# Substitutions in a minibinder against 5-hydroxyisourate hydrolase

The starting design is an 88-residue minibinder that rests three helices against its target, 5-hydroxyisourate hydrolase. All structures and changes in binding described here are computed, and none has been checked by experiment.

Target sequence: MSGITTHILDLSRGRPAGGVAVSLARRSGDGWSELGGARTDANGRVPNLLSGDTKASPGTYRLRCETGAYFSSQGVASFHPLVEIVFEVRDGEDYHVPLLVSPFGYTTYRGS

Starting design: SLNLTPLEMVEEYKAYLGRSIERMRGYGVSEDELRKVAAALAALVESYRAAARAGDEAAIEQLAKEVQEARETEPAVLAEYRREVLGQ

Predicted complex (target, then binder):
């Protein structure tokens, strides 16, 4: 369980996007500190982005989703090589950051 | 070329997105998530409608690409759905 989750949905197929490589980083100074990575499961979810006992502290986070590789593996041309979602984490809250992806566009929002 | 006006493209795209949402439901995406998905997609459709009315060439070109991709891929997508979800 973590306070930062995603759910990637393939808008063109109307189903969860499985096998999408995802990584999470937290801003550290002028750069990024990598916290973890996984591939989405068959339900389009990532089970463990944070390594070990790491908990999401307040700060600026970046979720990187390798959507171009996902579409390429299906033989589908796509516009974005990847999607990065940068968002703020505040005290005492869980953050669900879904991604609706199509070959030439995407939409993200804060889920509950 | 799609041979559609920009506003016709918006309506075709909206219908396509509705069918995509129904497939997501068939694959087991929860109703709570689908409500949020639908809200986000409705906002996207309205942004394309505004762009179409304004003659925003870049947005219209992007919309045309989305509609064309949908037309080209949806038959195979529906066959997959029938097999995996409907057992056909």
């Amino acid at each position: 369980m973590s306070g930062i989750t995603t759910h990637i949905l393939d808008l063109s197929r109307g189903r969860p996007a499985g096998g999408v490589a995802v990584s999470l980083a937290r801003r550290s100074g002028d750069g990024w500190s990598e916290l973890g990575g996984a591939r989405t499961d068959a339900n389009g979810r990532v089970p463990n982005l944070l390594s070990g006992d790491t908990k999401a502290s307040p700060g600026t986070y970046r979720l990187r989703c390798e959507t171009g590789a996902y579409f390429s593996s299906q033989g589908v041309a796509s516009f974005h090589p990847l999607v990065e979602i940068v968002f703020e984490v505040r005290d005492g809250e869980d953050y669900h950051v879904p991604l609706l992806v199509s070959p030439f566009g995407y939409t993200t929002y804060r889920g509950s | 070329s799609l041979n559609l006006t920009p506003l016709e493209m918006v309506e075709e795209y909206k219908a396509y997105l509705g069918r995509s949402i129904e497939r997501m439901r068939g694959y087991g995406v929860s109703e709570d998530e689908l409500r949020k998905v639908a809200a986000a997609l409705a906002a996207l459709v309205e942004s394309y409608r505004a762009a179409a009315r304004a003659g925003d060439e870049a947005a219209i070109e992007q919309l045309a690409k989305e509609v064309q991709e949908a037309r080209e891929t949806e038959p195979a997508v529906l066959a997959e759905y029938r097999r995996e979800v409907l057992g056909q």

Binder helix 1 follows the target from L9 to P16. Helix 2 meets target H7, L11, R45, L100 and Y109, while glutamates on helix 3 pair with target R13 and R15. Each mutant is made from, and compared with, the best design so far, called the parent sequence.

## 1. M24N

Binder M24, on helix 1, lies against target L9, L11 and G14, with a backbone hydrogen bond to G14. What happens with asparagine here?

Predicted affinity is far lower. The mutant cannot be placed reliably on the target, but a short polar side chain probably leaves the leucines poorly covered.

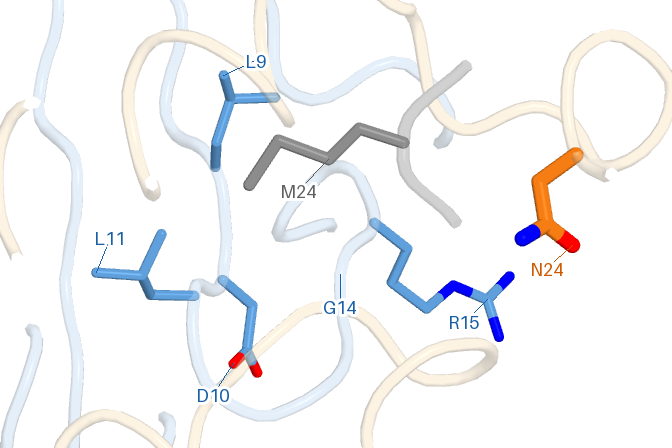
M24N overlaid on the parent's pose near target L9, L11 and G14, with the old side chain gray, the new one orange and target residues blue. Throughout, dashed lines are the polar contacts of just the one model drawn; the text goes by what most predictions agree on, which may be fewer bonds.

## 2. S20Y and R23N

On helix 1, binder S20 hydrogen-bonds to the target backbone at L11, while binder R23 does so at S12 and R13 and touches G14. How do tyrosine and asparagine compare?

The modelled interface deteriorates sharply. Y20 meets target G14, N23 only grazes it, and the hydrogen bonds vanish. Binder L17 and M24 also lose target L11. Either substitution could be responsible.

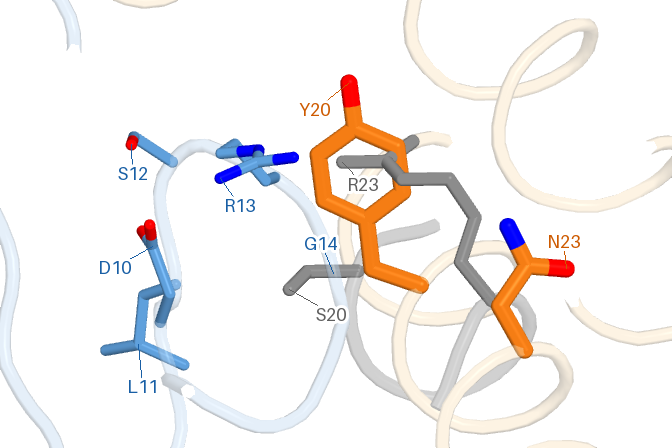
S20Y and R23N beside target D10 through G14.

## 3. Y27K

Binder Y27, on helix 1, leans against target R15 and P16. What does lysine do in its place?

This mutant scores far below the parent sequence and has no dependable pose. A positive charge beside target R15 may be the cause.

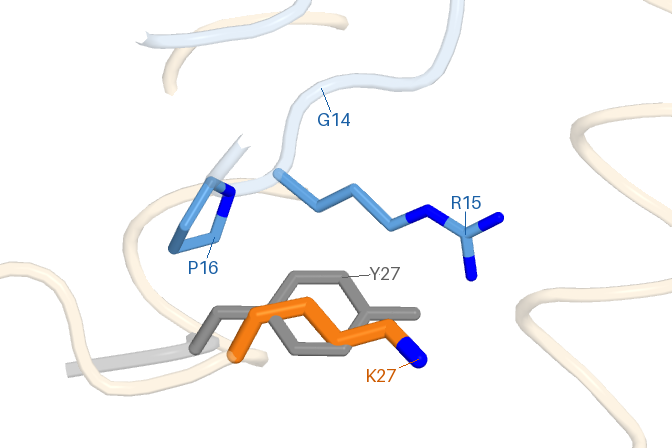
Y27K beside target G14, R15 and P16.

## 4. M24V and E84W

Binder M24 covers target L9, L11 and G14, and binder E84, on helix 3, forms a salt bridge with target R15. What follows from valine and tryptophan?

The pair is expected to reduce affinity greatly. The pose is uncertain, but valine has less reach and tryptophan has no charge, and either could matter.

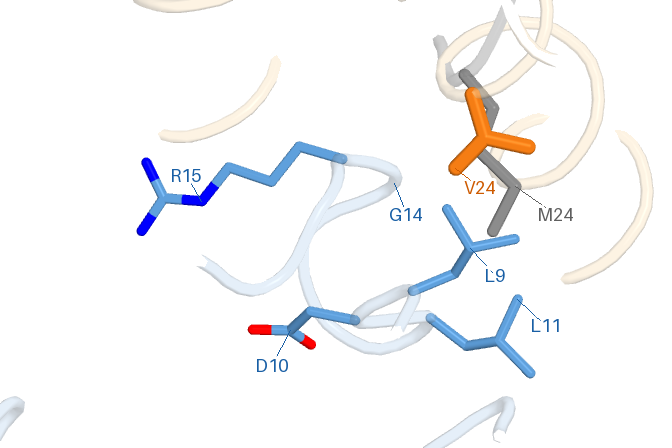
M24V near target L9, L11 and G14.

## 5. Y16F

Binder Y16, on helix 1, only brushes target L11 and S12. Does removing its hydroxyl matter?

The modelled interface improves greatly, and Y16F joins the parent sequence. F16 settles against target S12, perhaps because the ring can approach without burying a polar group. The small contact change does not fully explain so large a gain.

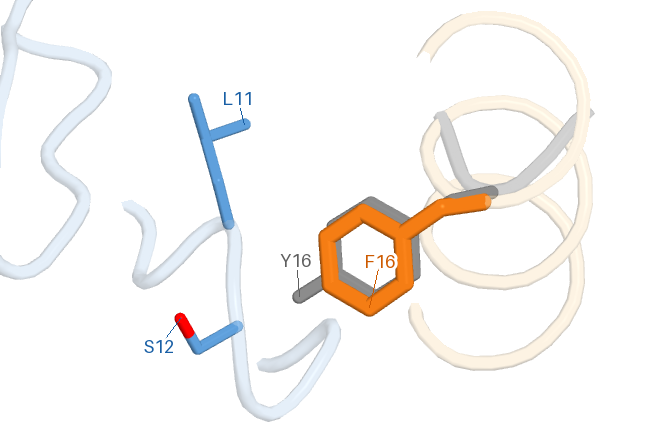
Y16F beside target L11 and S12.

## 6. E69H

In the current parent sequence, E69 on helix 3 touches target P103 and F104. How does histidine fare?

Predicted affinity is higher, so E69H is carried forward with Y16F. H69 hydrogen-bonds to target S12 and contacts target V76 and P103, although binder Q62 loses its bond to the target's F104 backbone. A largely neutral ring may suit this nonpolar patch better than a carboxylate.

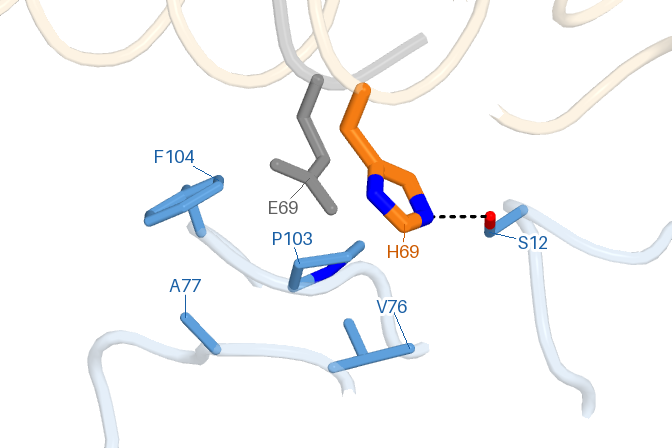
E69H among target S12, V76, P103 and F104.

## 7. Y27L and K36S

Binder Y27 touches target R15 and P16, while binder K36, on helix 2, touches target Y109 and hydrogen-bonds to S112. What do leucine and serine change?

The mutant scores about level with the parent sequence and is not kept. L27 retains target R15 and S36 retains target Y109. Binder Q62 regains its bond to target F104, while binder R23 loses its bond to target S12. Both substituted positions seem to tolerate smaller uncharged residues.

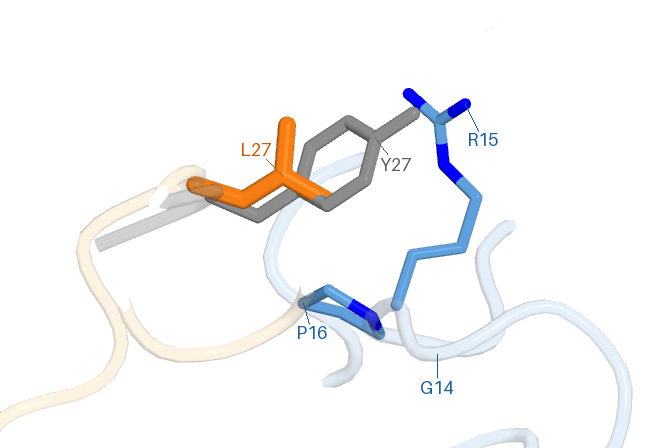
Y27L beside target G14, R15 and P16.

## 8. M24Q and V77E

Binder M24 sits against target L9, L11 and G14, and binder V77, on helix 3, against target R13. What if both become polar?

Predicted affinity is about the same, and the parent sequence stands. Q24 gives up target L11 but keeps L9 and G14 and hydrogen-bonds to the backbone of D10 and R15. E77 adds a salt bridge to target R13, while binder R23 loses its bond to target S12. The cost of stripping water from polar groups may offset the new bonds.

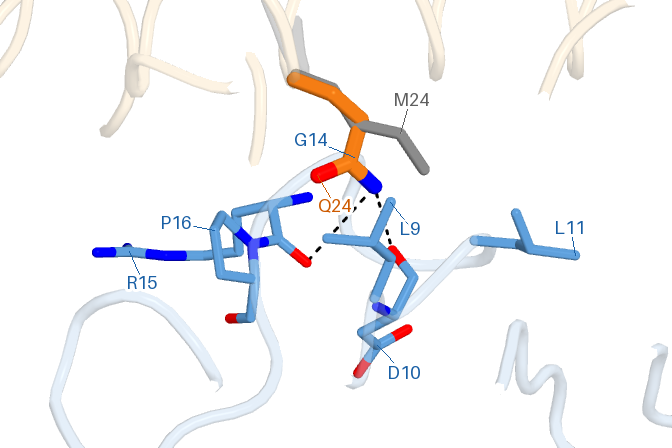
M24Q near target L9, D10, G14 and R15.

## 9. M24Q

How does glutamine alone compare with methionine against target L9, L11 and G14?

The modelled interface holds roughly steady, and M24 stays. Q24 makes the same contacts as in mutant 8, so V77E apparently adds little. Glutamine is one carbon longer than asparagine, which suggests that reach matters more here than being nonpolar.

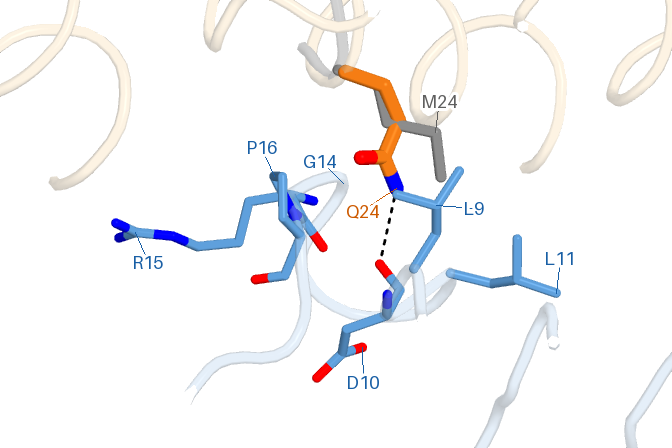
M24Q beside target L9, D10, L11 and R15.

## 10. E80D

Binder E80, on helix 3, forms salt bridges with target R13 and R15. What is the effect of a shorter acid?

Little change in affinity is expected, and the substitution is not adopted. D80 only just reaches target R13, and binder R23 loses its bond to target S12. The lost salt bridges seem to contribute little, as is common where water competes for charges.

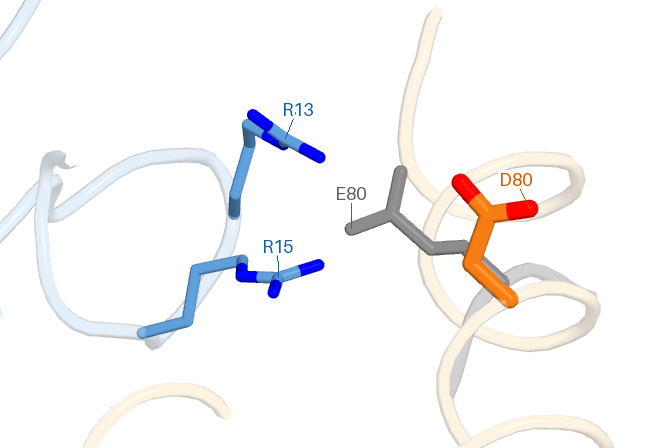
E80D beside target R13 and R15.

## 11. E66K

Binder E66, on helix 3, touches target F104 and hydrogen-bonds to target S102 and the backbone of F104 and G105. What does reversing its charge do?

Predicted affinity is lower. K66 still touches target F104, but the hydrogen bonds are gone, presumably because lysine cannot accept them. Elsewhere, binder K36, K65 and H69 lose contacts with target S112, F104 and V76, respectively, and a few new contacts do not compensate.

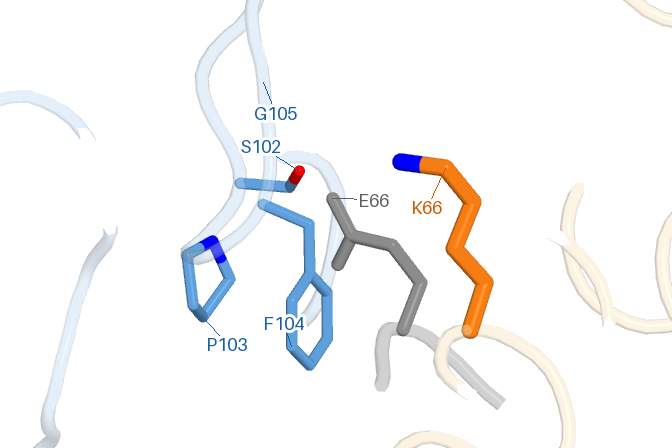
E66K beside target S102 through G105.

## 12. Y27F

Binder Y27 rests on target R15 and P16. How does the ring fare without its hydroxyl?

It scores about the same, leaving the parent sequence unchanged. F27 keeps target R15 but not P16, and binder Q62 regains its bond to target F104. The hydroxyl appears dispensable.

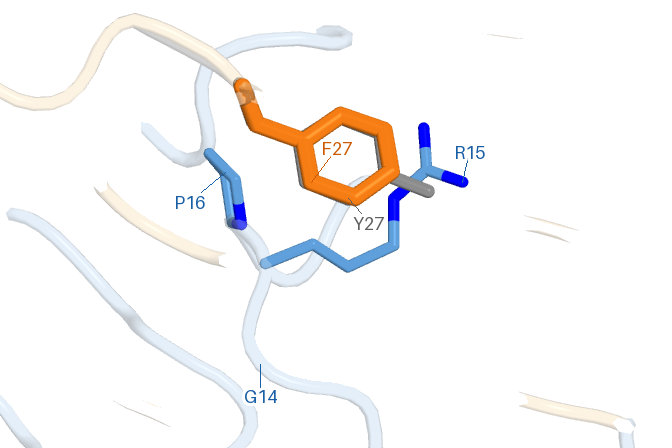
Y27F beside target G14, R15 and P16.

## 13. V37L and A40I

On helix 2, binder V37 meets target L100 and binder A40 meets target Y109. What comes of enlarging both?

The modelled interface deteriorates severely. L37 trades target L100 for L9 and Y109, and I40 touches target T107 and Y109. Binder R23, K36 and E66 all lose contacts, suggesting that bulk at one or both sites shifts the binder.

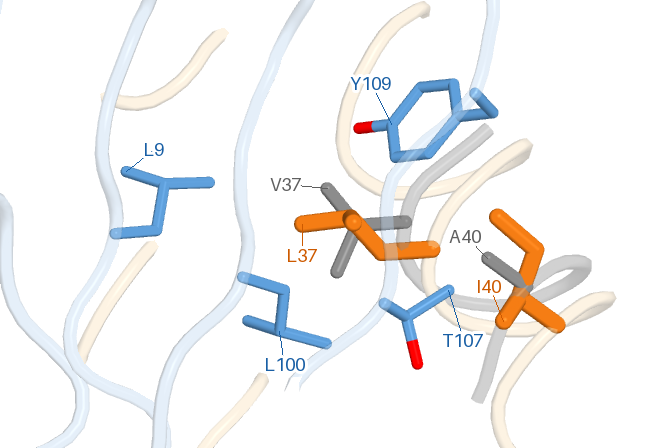
V37L and A40I among target L9, L100, T107 and Y109.

## 14. T73L

Binder T73, on helix 3, makes only glancing contact with target S12. How does leucine compare?

It is expected to reduce affinity. Yet L73 sits more closely against target S12, and binder Q62 regains its bond to target F104, so the contacts do not explain the result.

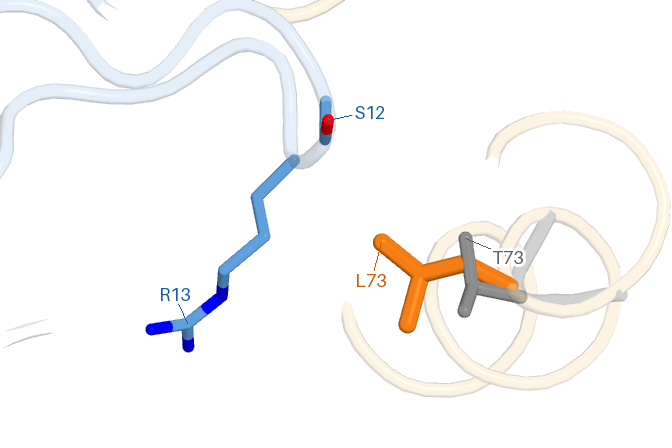
T73L beside target S12 and R13.

## 15. M24T and E80W

Binder M24 covers target L9, L11 and G14, and binder E80 pairs with target R13 and R15. What happens with threonine and tryptophan?

The mutant scores far below the parent sequence. T24 keeps only target G14, and W80 only target R15. Despite some new contacts elsewhere, binder R23 lets go of target S12 through G14. Since E80D tolerates losing the salt bridges, the short T24 is a likely cause, though tryptophan's bulk may contribute.

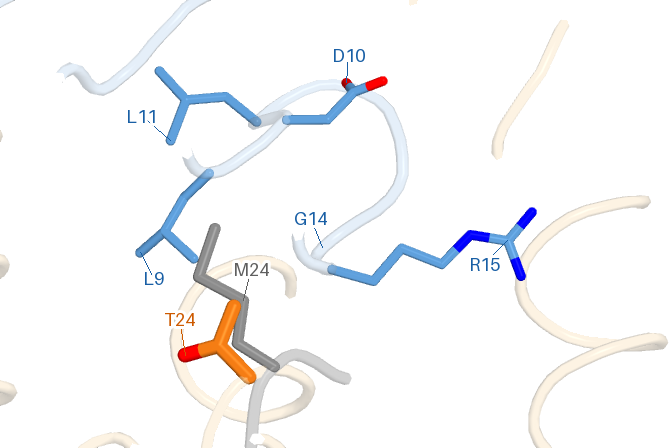
M24T near target L9, L11 and G14.

## 16. Y27F and K36E

Binder Y27 contacts target R15 and P16, and binder K36 contacts target Y109 and S112. What do phenylalanine and glutamate do together?

The pair is expected to enhance affinity, and both are kept. F27 retains target R15 and P16. E36 lies against target Y109 and G111 and hydrogen-bonds to both the side chain and backbone of S112. Because Y27F alone changes little, K36E probably supplies the gain, perhaps through its carboxylate accepting these bonds, though it is not tested alone.

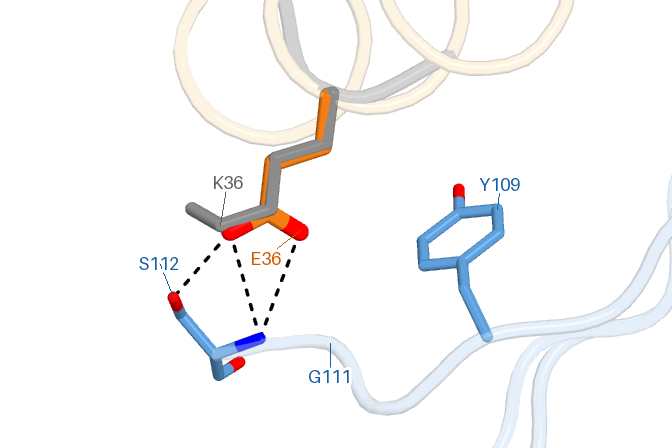
K36E beside target Y109, G111 and S112.

## The best design and what the target wants

The best design carries Y16F, Y27F, K36E and E69H. Its interface is modelled with confidence, and its predicted affinity is far higher than that of the starting design.

Final sequence: SLNLTPLEMVEEYKAFLGRSIERMRGFGVSEDELREVAAALAALVESYRAAARAGDEAAIEQLAKEVQHARETEPAVLAEYRREVLGQ

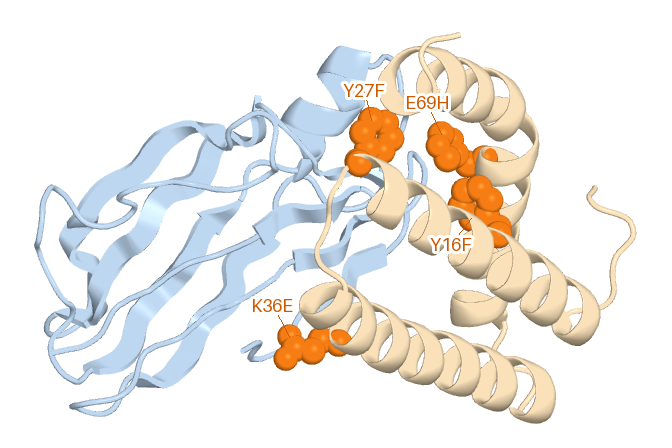
The final complex, with the target pale blue, the binder pale orange and side chains that differ from the start as orange spheres.

On binder helix 1, the predictions favor phenylalanine at 16 and a long side chain, methionine or glutamine, at 24. They also favor keeping S20 and R23, which bond to the target backbone. Position 27 accepts aromatic or aliphatic residues beside target R15.

On helix 2, they favor compact nonpolar residues at 37 and 40, and probably glutamate at 36, facing target S112. On helix 3, they favor a hydrogen-bond acceptor at 66 for target S102 through G105, and histidine at 69 against target V76 and P103. Salt bridges from positions 77 and 80 appear optional.

The predictions argue against short side chains at 24, lysine at 27 or 66, leucine at 73, and enlarging 37 and 40 together.